Scientist: The target is an AsnC/Lrp ligand binding domain-containing transcription regulator from Actinomycetota.

Target sequence: MINAIVLIDAEADLIPEAAQAVADVDGVSEVYSCAGDVDLIAIVKVRDHASIAEVITKHINRVRGVRSTTTHIAFQSYSSADVDAGFSIGE

Starting minibinder: GPGDAKISESYLEDMSDGELESFIAIFQEIAEKSKRPGMILAASALRDNAAGILARLRARRAAQ

Modelled complex:
């Protein structure tokens, strides 16, 4: 599974409707309304990178009131904690 | 209330520690770079919430 965070710029008058419509998109796990602003944060969990692009371009972007999106894909870290414990750069 | 962003612990328990660390880093970057106060507050809350969940999960694993 691939996890992504999608930042959504939406029209203020349509935020409740857009938030619900985004939450109803298959692959969207959670949606947060940013109080005091017009932006939403959606958590997306899908099988692969092609599915992320489909969710964004064919579904989220077509929700009434959504103006634009920015997507951040989470990636797995596999060794950083062990290496960083012994590493120092002078200053 | 509205703007009290919380990530479900059950959702995050299926993620690896590396994926959780990536989420924390992404929320941190959003909070640092956003020009919108509501986005800064929400991303900061989500960062802190995810960090707390990761710390609790690590503590449970260490105690087993």
């Amino acid at each position: 599974m691939i996890n992504a965070i999608v930042l959504i710029d939406a029209e203020a008058d349509l935020i409740p409707e857009a938030a619900q419509a985004v939450a109803d998109v298959d692959g969207v796990s959670e949606v947060y309304s940013c109080a005091g602003d017009v932006d939403l944060i959606a958590i997306v969990k899908v099988r692969d990178h092609a599915s992320i692009a489909e969710v964004i371009t064919k579904h989220i972007n077509r929700v009434r009131g959504v103006r634009s999106t920015t997507t951040h894909i989470a990636f797995q870290s596999y060794s950083s904690a062990d290496v960083d414990a012994g590493f120092s750069i002078g200053e | 209330g509205p703007g009290d962003a919380k990530i479900s612990e059950s959702y995050l328990e299926d993620m690896s520690d590396g994926e959780l660390e990536s989420f924390i880093a992404i929320f941190q970057e959003i909070a640092e770079k956003s020009k919108r106060p509501g986005m800064i507050l929400a991303a900061s809350a989500l960062r802190d919430n995810a960090a707390g969940i990761l710390a609790r999960l690590r503590a449970r694993r260490a105690a087993q």

All structures and outcomes here come from computation, not experiment.

Is the Y11L variant predicted to strengthen or weaken binding?

Colleague: Predicted to strengthen it greatly, so it becomes the reference. In the binder's first helix, leucine gives up tyrosine's hydrogen bond to target Asn3 but still rests against Ser29, Ile43 and Lys45, adding contact with Glu30 and a backbone hydrogen bond to Lys45. Binder Ile7 and Ser8 also gain contacts, so the smaller side chain may let this stretch settle closer.

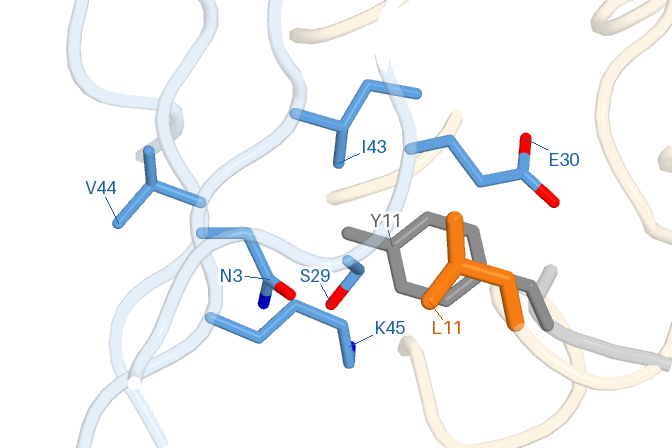
Y11L near target Asn3, Glu30, Ile43 and Lys45, with the old side chain gray, the new one orange and target residues blue. Only one of the repeated predictions is pictured each time, with dashes for its possible hydrogen bonds; only those that persist from model to model count as bonds in the text.

Scientist: Is binding gained or reduced with M39L?

Colleague: Gained, in the prediction, and the swap joins the reference. This third-helix position keeps target Asp37, Asp39 and Ile41 but lets go of Leu7 and Cys34. The benefit may arise elsewhere: binder Ala5, Phe23 and Arg36 now touch target Tyr32, Ala4 and Asp37, respectively.

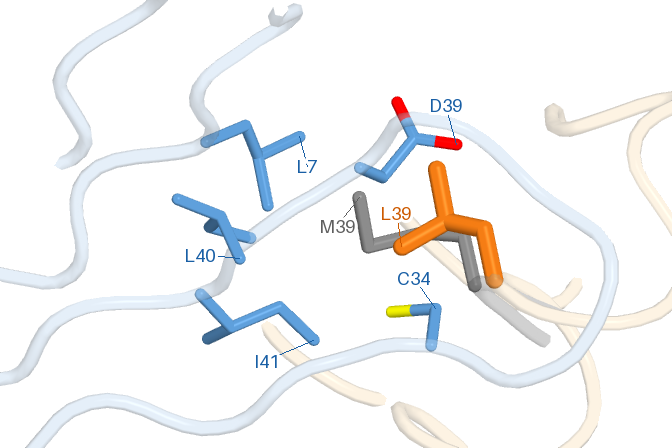
M39L among target Leu7, Cys34, Asp39 and Ile41.

Scientist: Can you tell me whether I7V damages the interface?

Colleague: Yes, predicted binding suffers badly. Binder Ile7 reaches from a loop to target Ile43, whereas the valine variant cannot be placed reliably. Being one carbon shorter may leave it unable to fill that hydrophobic contact.

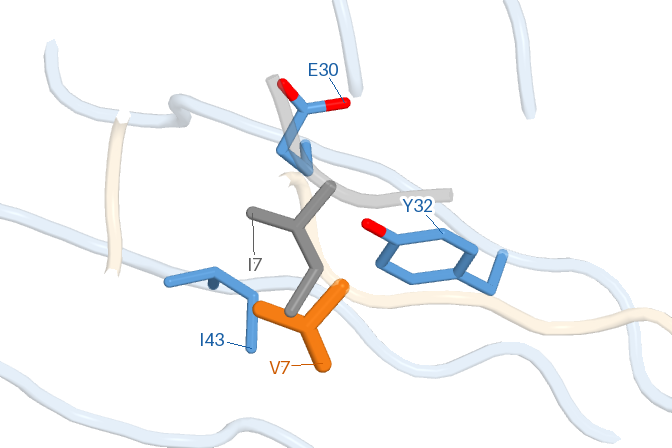
I7V beside target Glu30, Tyr32 and Ile43.

Scientist: What does L46F do to the strength of the complex?

Colleague: It is expected to weaken it sharply. Both side chains meet target Tyr32 and Ile41 from the third helix, but with phenylalanine, binder Ile7 and Leu11 lose contacts. The ring may nudge that stretch away.

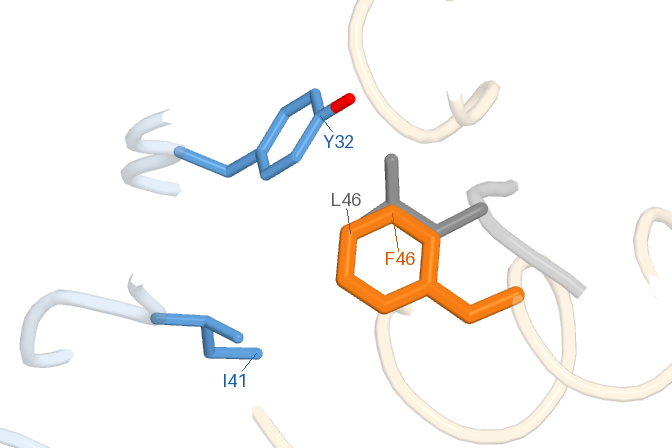
L46F with target Tyr32 and Ile41.

Scientist: Is A5K bad news for binding?

Colleague: Yes, modelled binding falls steeply. Binder Ala5, in a loop, lies against target Tyr32, while lysine only grazes Tyr32, Ser33 and Cys34. Binder Glu19 also loses its hydrogen bond to target Asn3. A long, charged side chain seems a poor fit here.

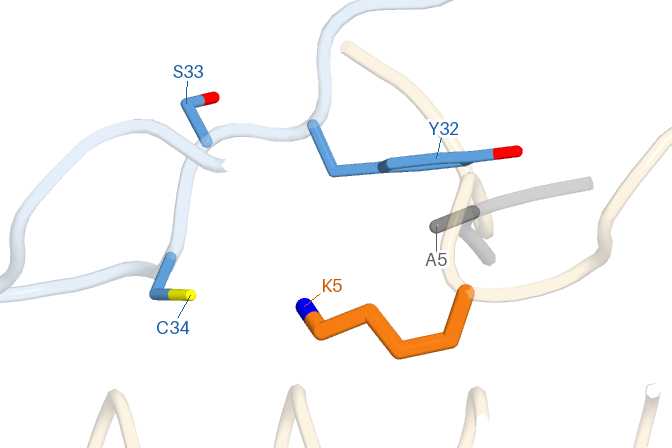
A5K near target Tyr32, Ser33 and Cys34.

Scientist: Is D14T predicted to strengthen or weaken binding?

Colleague: To weaken it greatly. Asp14, in a binder loop, forms a salt bridge with target Lys45. Threonine has no charge to offer, which may be why no dependable binding mode emerges.

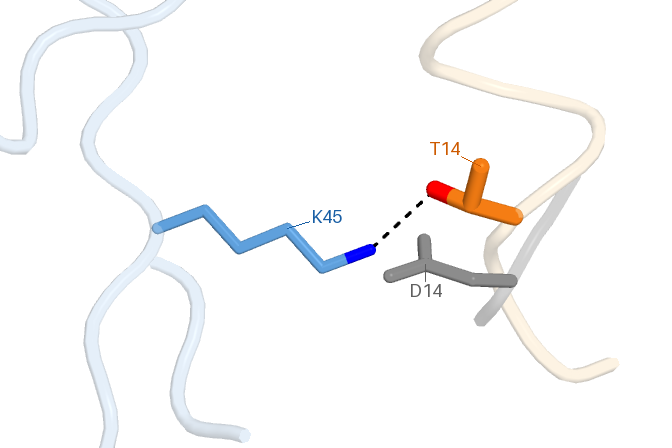
D14T beside target Lys45.

Scientist: Is binding gained or reduced with R36N?

Colleague: Much reduced, by prediction. The binder's loop residue Arg36 makes salt bridges with target Asp9 and Asp39 and touches Asp37, despite the target's positive Arg67 nearby. Short, neutral asparagine cannot replace those bridges, and the variant's placement is uncertain.

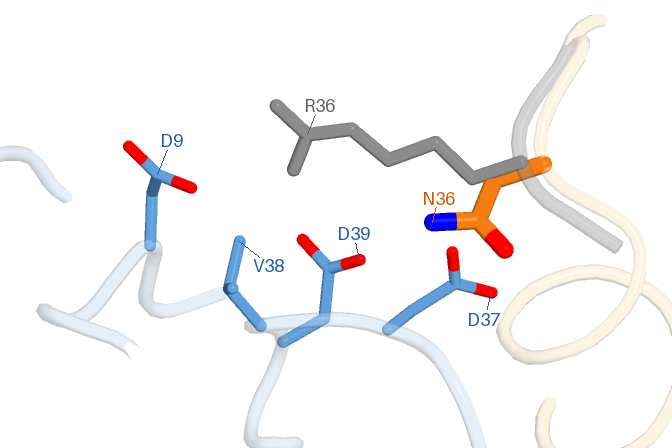
R36N laid onto the reference pose, near target Asp9, Asp37 and Asp39.

Scientist: Does G38W damage the interface?

Colleague: Yes, computed binding suffers heavily, with no trustworthy arrangement for the complex. Gly38, in the binder's third helix, makes a backbone hydrogen bond to target Asp37. Such a close approach probably leaves no room for tryptophan.

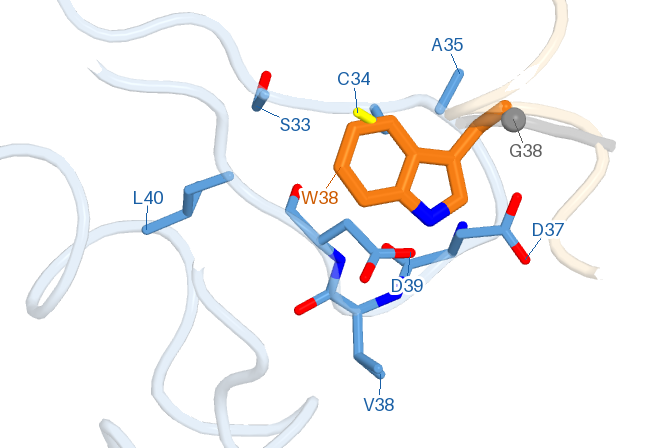
G38W overlaid on the reference pose, with target Cys34, Asp37 and Asp39.

Scientist: What does L46S do to the complex?

Colleague: It weakens it greatly in the prediction, leaving the binder's position unresolved. Small, polar serine probably cannot cover target Tyr32 and Ile41 as leucine does. Together with the phenylalanine result, this suggests a need for a medium-sized hydrophobic side chain.

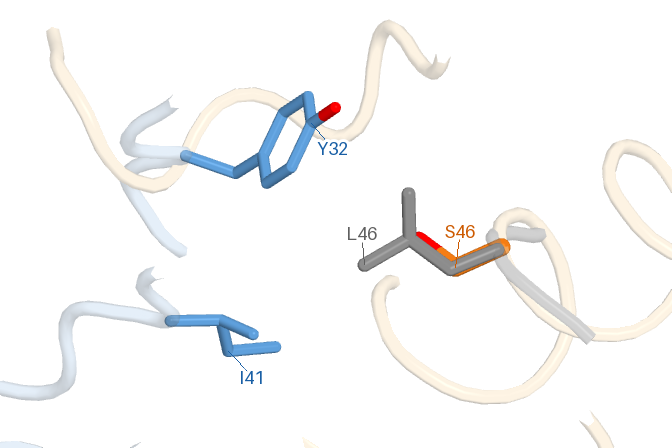
L46S laid onto the reference pose, beside target Tyr32 and Ile41.

Scientist: Frankly, is K6L bad news for binding?

Colleague: Yes, predicted binding drops a long way. This loop position keeps its backbone hydrogen bond to target Tyr32, and only the hydrogen bond from binder Ser8 to target Glu30 disappears. The contacts don't readily explain so large a loss.

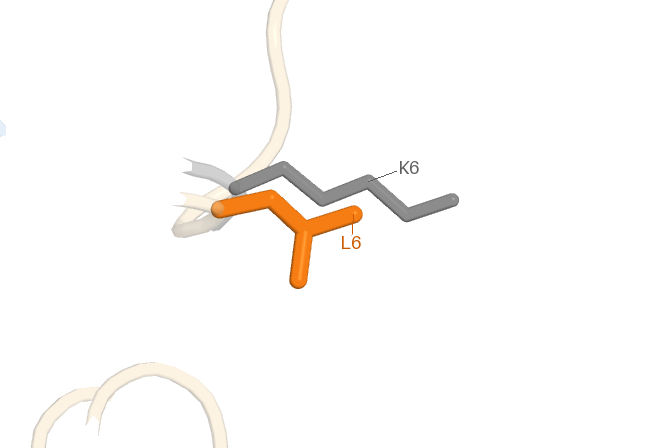
K6L, with no target residue close enough to be drawn.

Scientist: Is the L39F variant predicted to bind more strongly or more weakly?

Colleague: Far more weakly. Phenylalanine keeps target Asp39 and Ile41 and regains Leu7 and Cys34, but binder Arg36 stops resting against target Asp37 and Asp39. Methionine also reached further yet trailed leucine, so accommodating the neighbouring loop may matter more than reach.

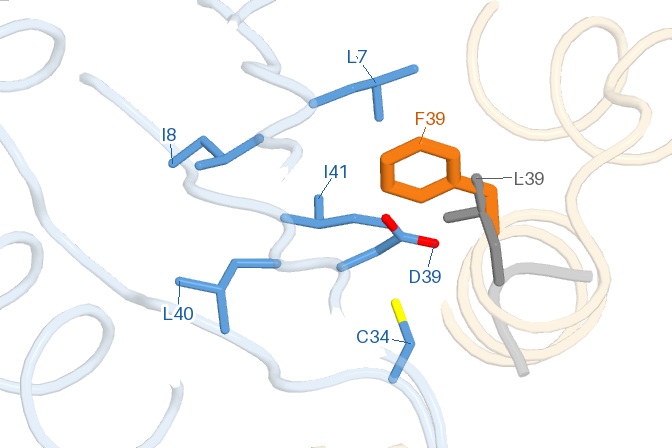
L39F among target Leu7, Cys34, Asp39 and Ile41.

Scientist: Is binding gained or reduced with D14S?

Colleague: Predicted binding is greatly reduced. A hydrogen bond replaces the salt bridge to target Lys45, and binder Leu11 loses its hold on that lysine. A neutral partner apparently cannot stand in for the charge.

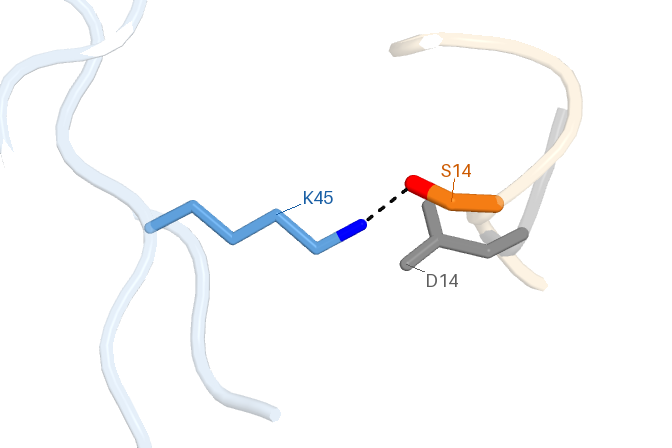
D14S with target Lys45.

Scientist: Can you tell me whether R36H harms the interface?

Colleague: Yes, binding is expected to suffer severely, and no convincing complex emerges. Histidine is shorter than arginine and mostly uncharged, so, like asparagine, it probably fails to bridge target Asp9 and Asp39.

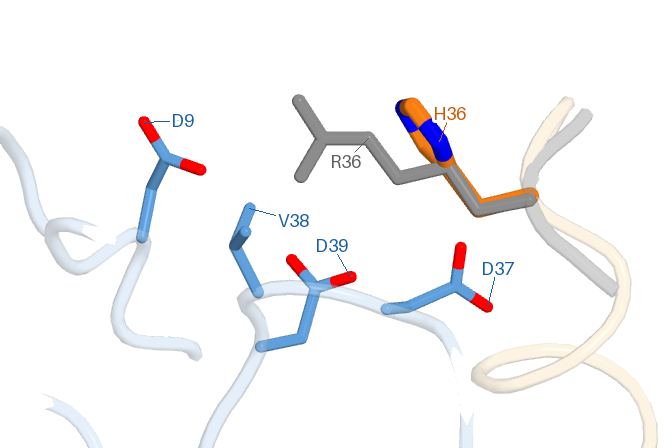
R36H overlaid on the reference pose, near target Asp9, Asp37 and Asp39.

Scientist: What does D14Q do to binding strength?

Colleague: It lowers it sharply in the model, and the variant has no reliable placement. Glutamine is longer than aspartate but neutral. All three replacements here remove the charge facing target Lys45, the likeliest common cause.

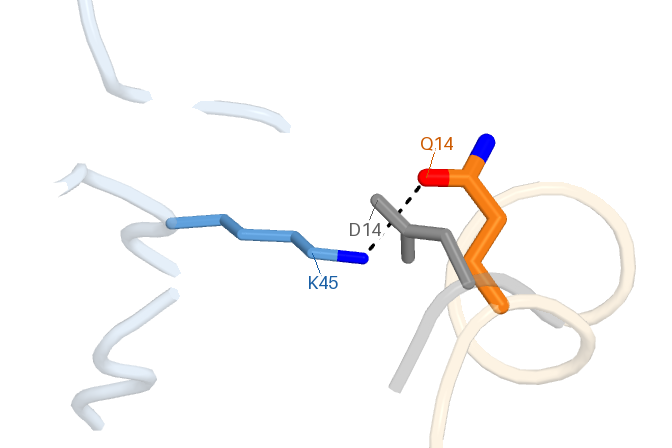
D14Q near target Lys45.

Scientist: Is L11H bad news for binding?

Colleague: Yes, predicted binding is far poorer, and the bound geometry is uncertain. Binder Leu11 nestles among target Ser29, Glu30, Ile43 and Lys45. Histidine and the original tyrosine both carry rings with polar groups, which seem to suit this spot less than a compact aliphatic side chain.

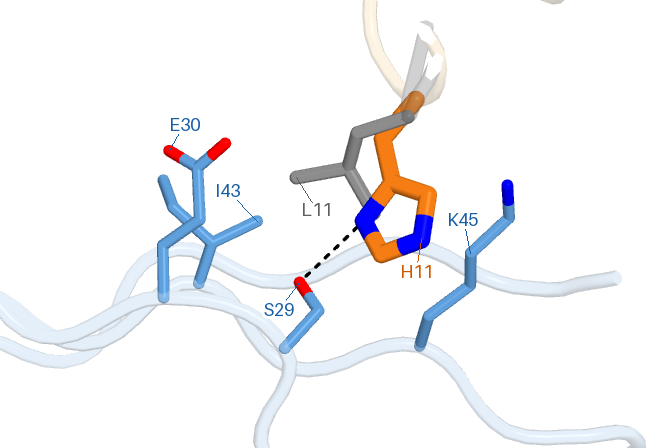
L11H among target Ser29, Glu30, Ile43 and Lys45.

Scientist: Is S22L predicted to strengthen or weaken binding?

Colleague: To weaken it greatly, with no clear docking position. Ser22, in the binder's second helix, touches target Ala74 and hydrogen bonds to the backbone of Phe75. Leucine removes the hydroxyl and may also crowd that target loop.

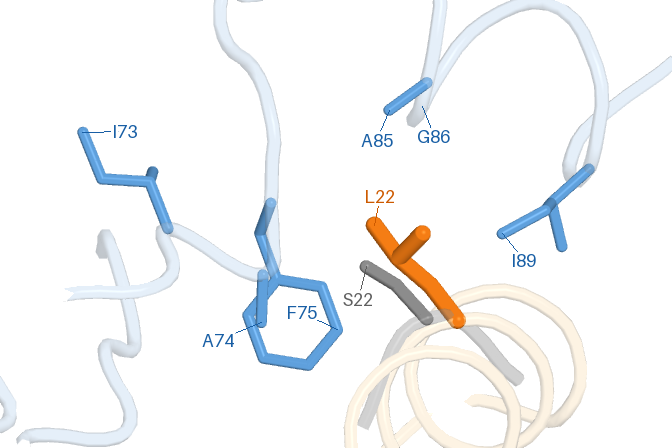
S22L beside target Ile73, Ala74 and Phe75.

Scientist: Is binding gained or reduced with I26W?

Colleague: Heavily reduced, as computed. Binder Ile26, also in the second helix, fits against target Ile5 and His72. Tryptophan is plausibly too bulky, though the variant's structure is too uncertain to show its contacts.

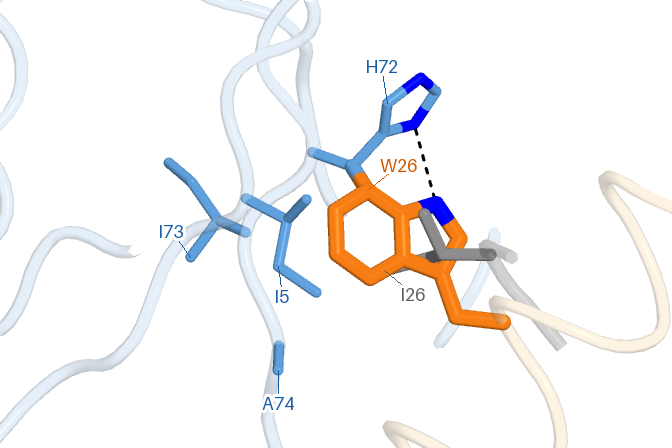
I26W with target Ile5, His72 and Ala74.

Scientist: Does A42L damage the interface?

Colleague: No, it is predicted to benefit binding, and this variant becomes the reference. In the third helix, alanine touches only target Cys34, while leucine also reaches Tyr32, Ser33 and Ile41. Filling that space apparently outweighs two lost contacts, binder Ala5 with target Tyr32 and binder Arg36 with target Asp37.

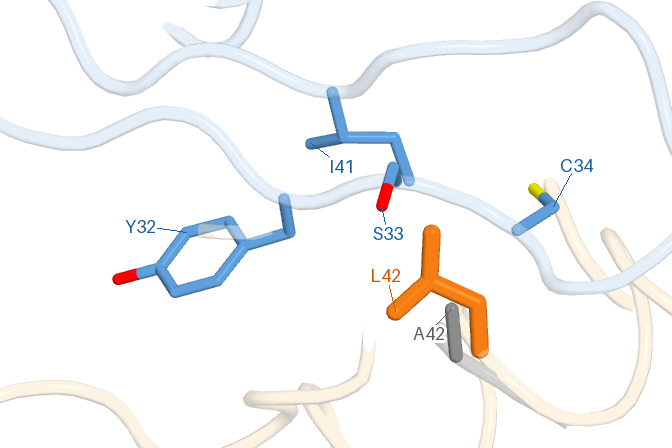
A42L among target Tyr32, Ser33, Cys34 and Ile41.

Scientist: What does I7F do to the strength of the complex?

Colleague: It is predicted to weaken it greatly. Phenylalanine keeps target Ile43 and adds Tyr32, and new contacts appear elsewhere, but binder Leu11 loses target Ser29 and binder Phe23 loses target Ala4. The contacts alone don't explain the drop. Since valine also loses, isoleucine's size and shape may be what fits.

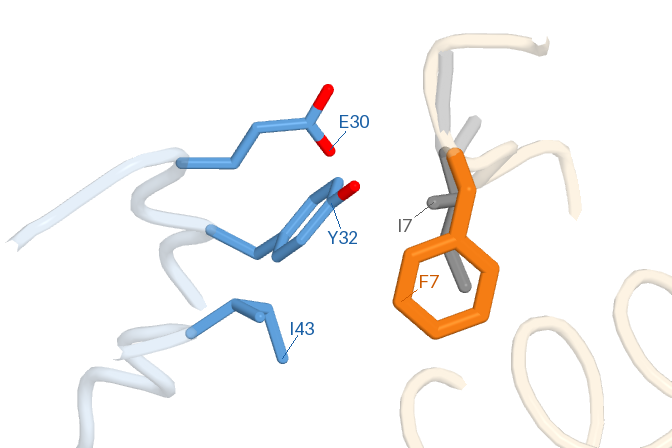
I7F beside target Glu30, Tyr32 and Ile43.

Scientist: Which design comes out best overall?

Colleague: The one carrying Y11L, M39L and A42L, which has a confidently modelled interface and is predicted to bind far better than the start.

Its sequence: GPGDAKISESLLEDMSDGELESFIAIFQEIAEKSKRPGLILLASALRDNAAGILARLRARRAAQ

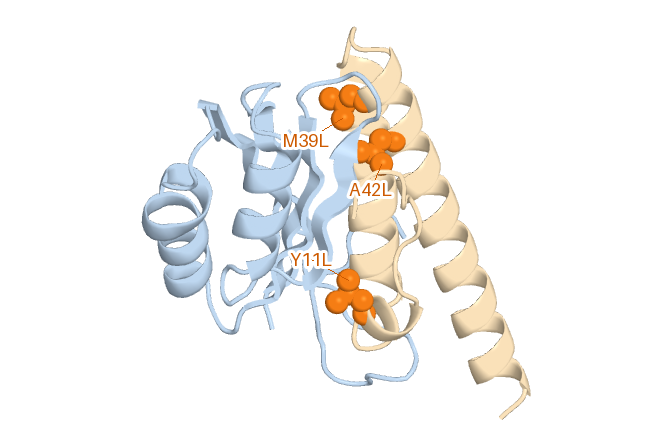
The whole final complex, with the target pale blue, the binder pale orange and the side chains changed by Y11L, M39L and A42L as orange spheres.

Scientist: So what does this target want from a binder?

Colleague: The predictions favor medium-sized aliphatic side chains over the target's strands: binder Ile7 and Leu11 around target Ile43, binder Leu39, Leu42 and Leu46 around target Ile41, and binder Ile26 against target Ile5 and His72. Binder Phe23 and Phe27 also cover target Ile5, though no swap tests them.

Around that core, they favor a negative charge at binder position 14 for target Lys45, arginine at 36 for target Asp9 and Asp39, a small hydroxyl at 22 for the backbone of target Phe75, and glycine at 38 beside target Asp37. They also prefer the binder's Ala5 to lysine and its Lys6 to leucine.

On the binder, they argue against neutralizing 14 or 36, shrinking 7 or 46, and putting rings at 7, 11, 26, 38, 39 or 46. Added bulk is favored only at 42, where alanine appears to leave room for leucine.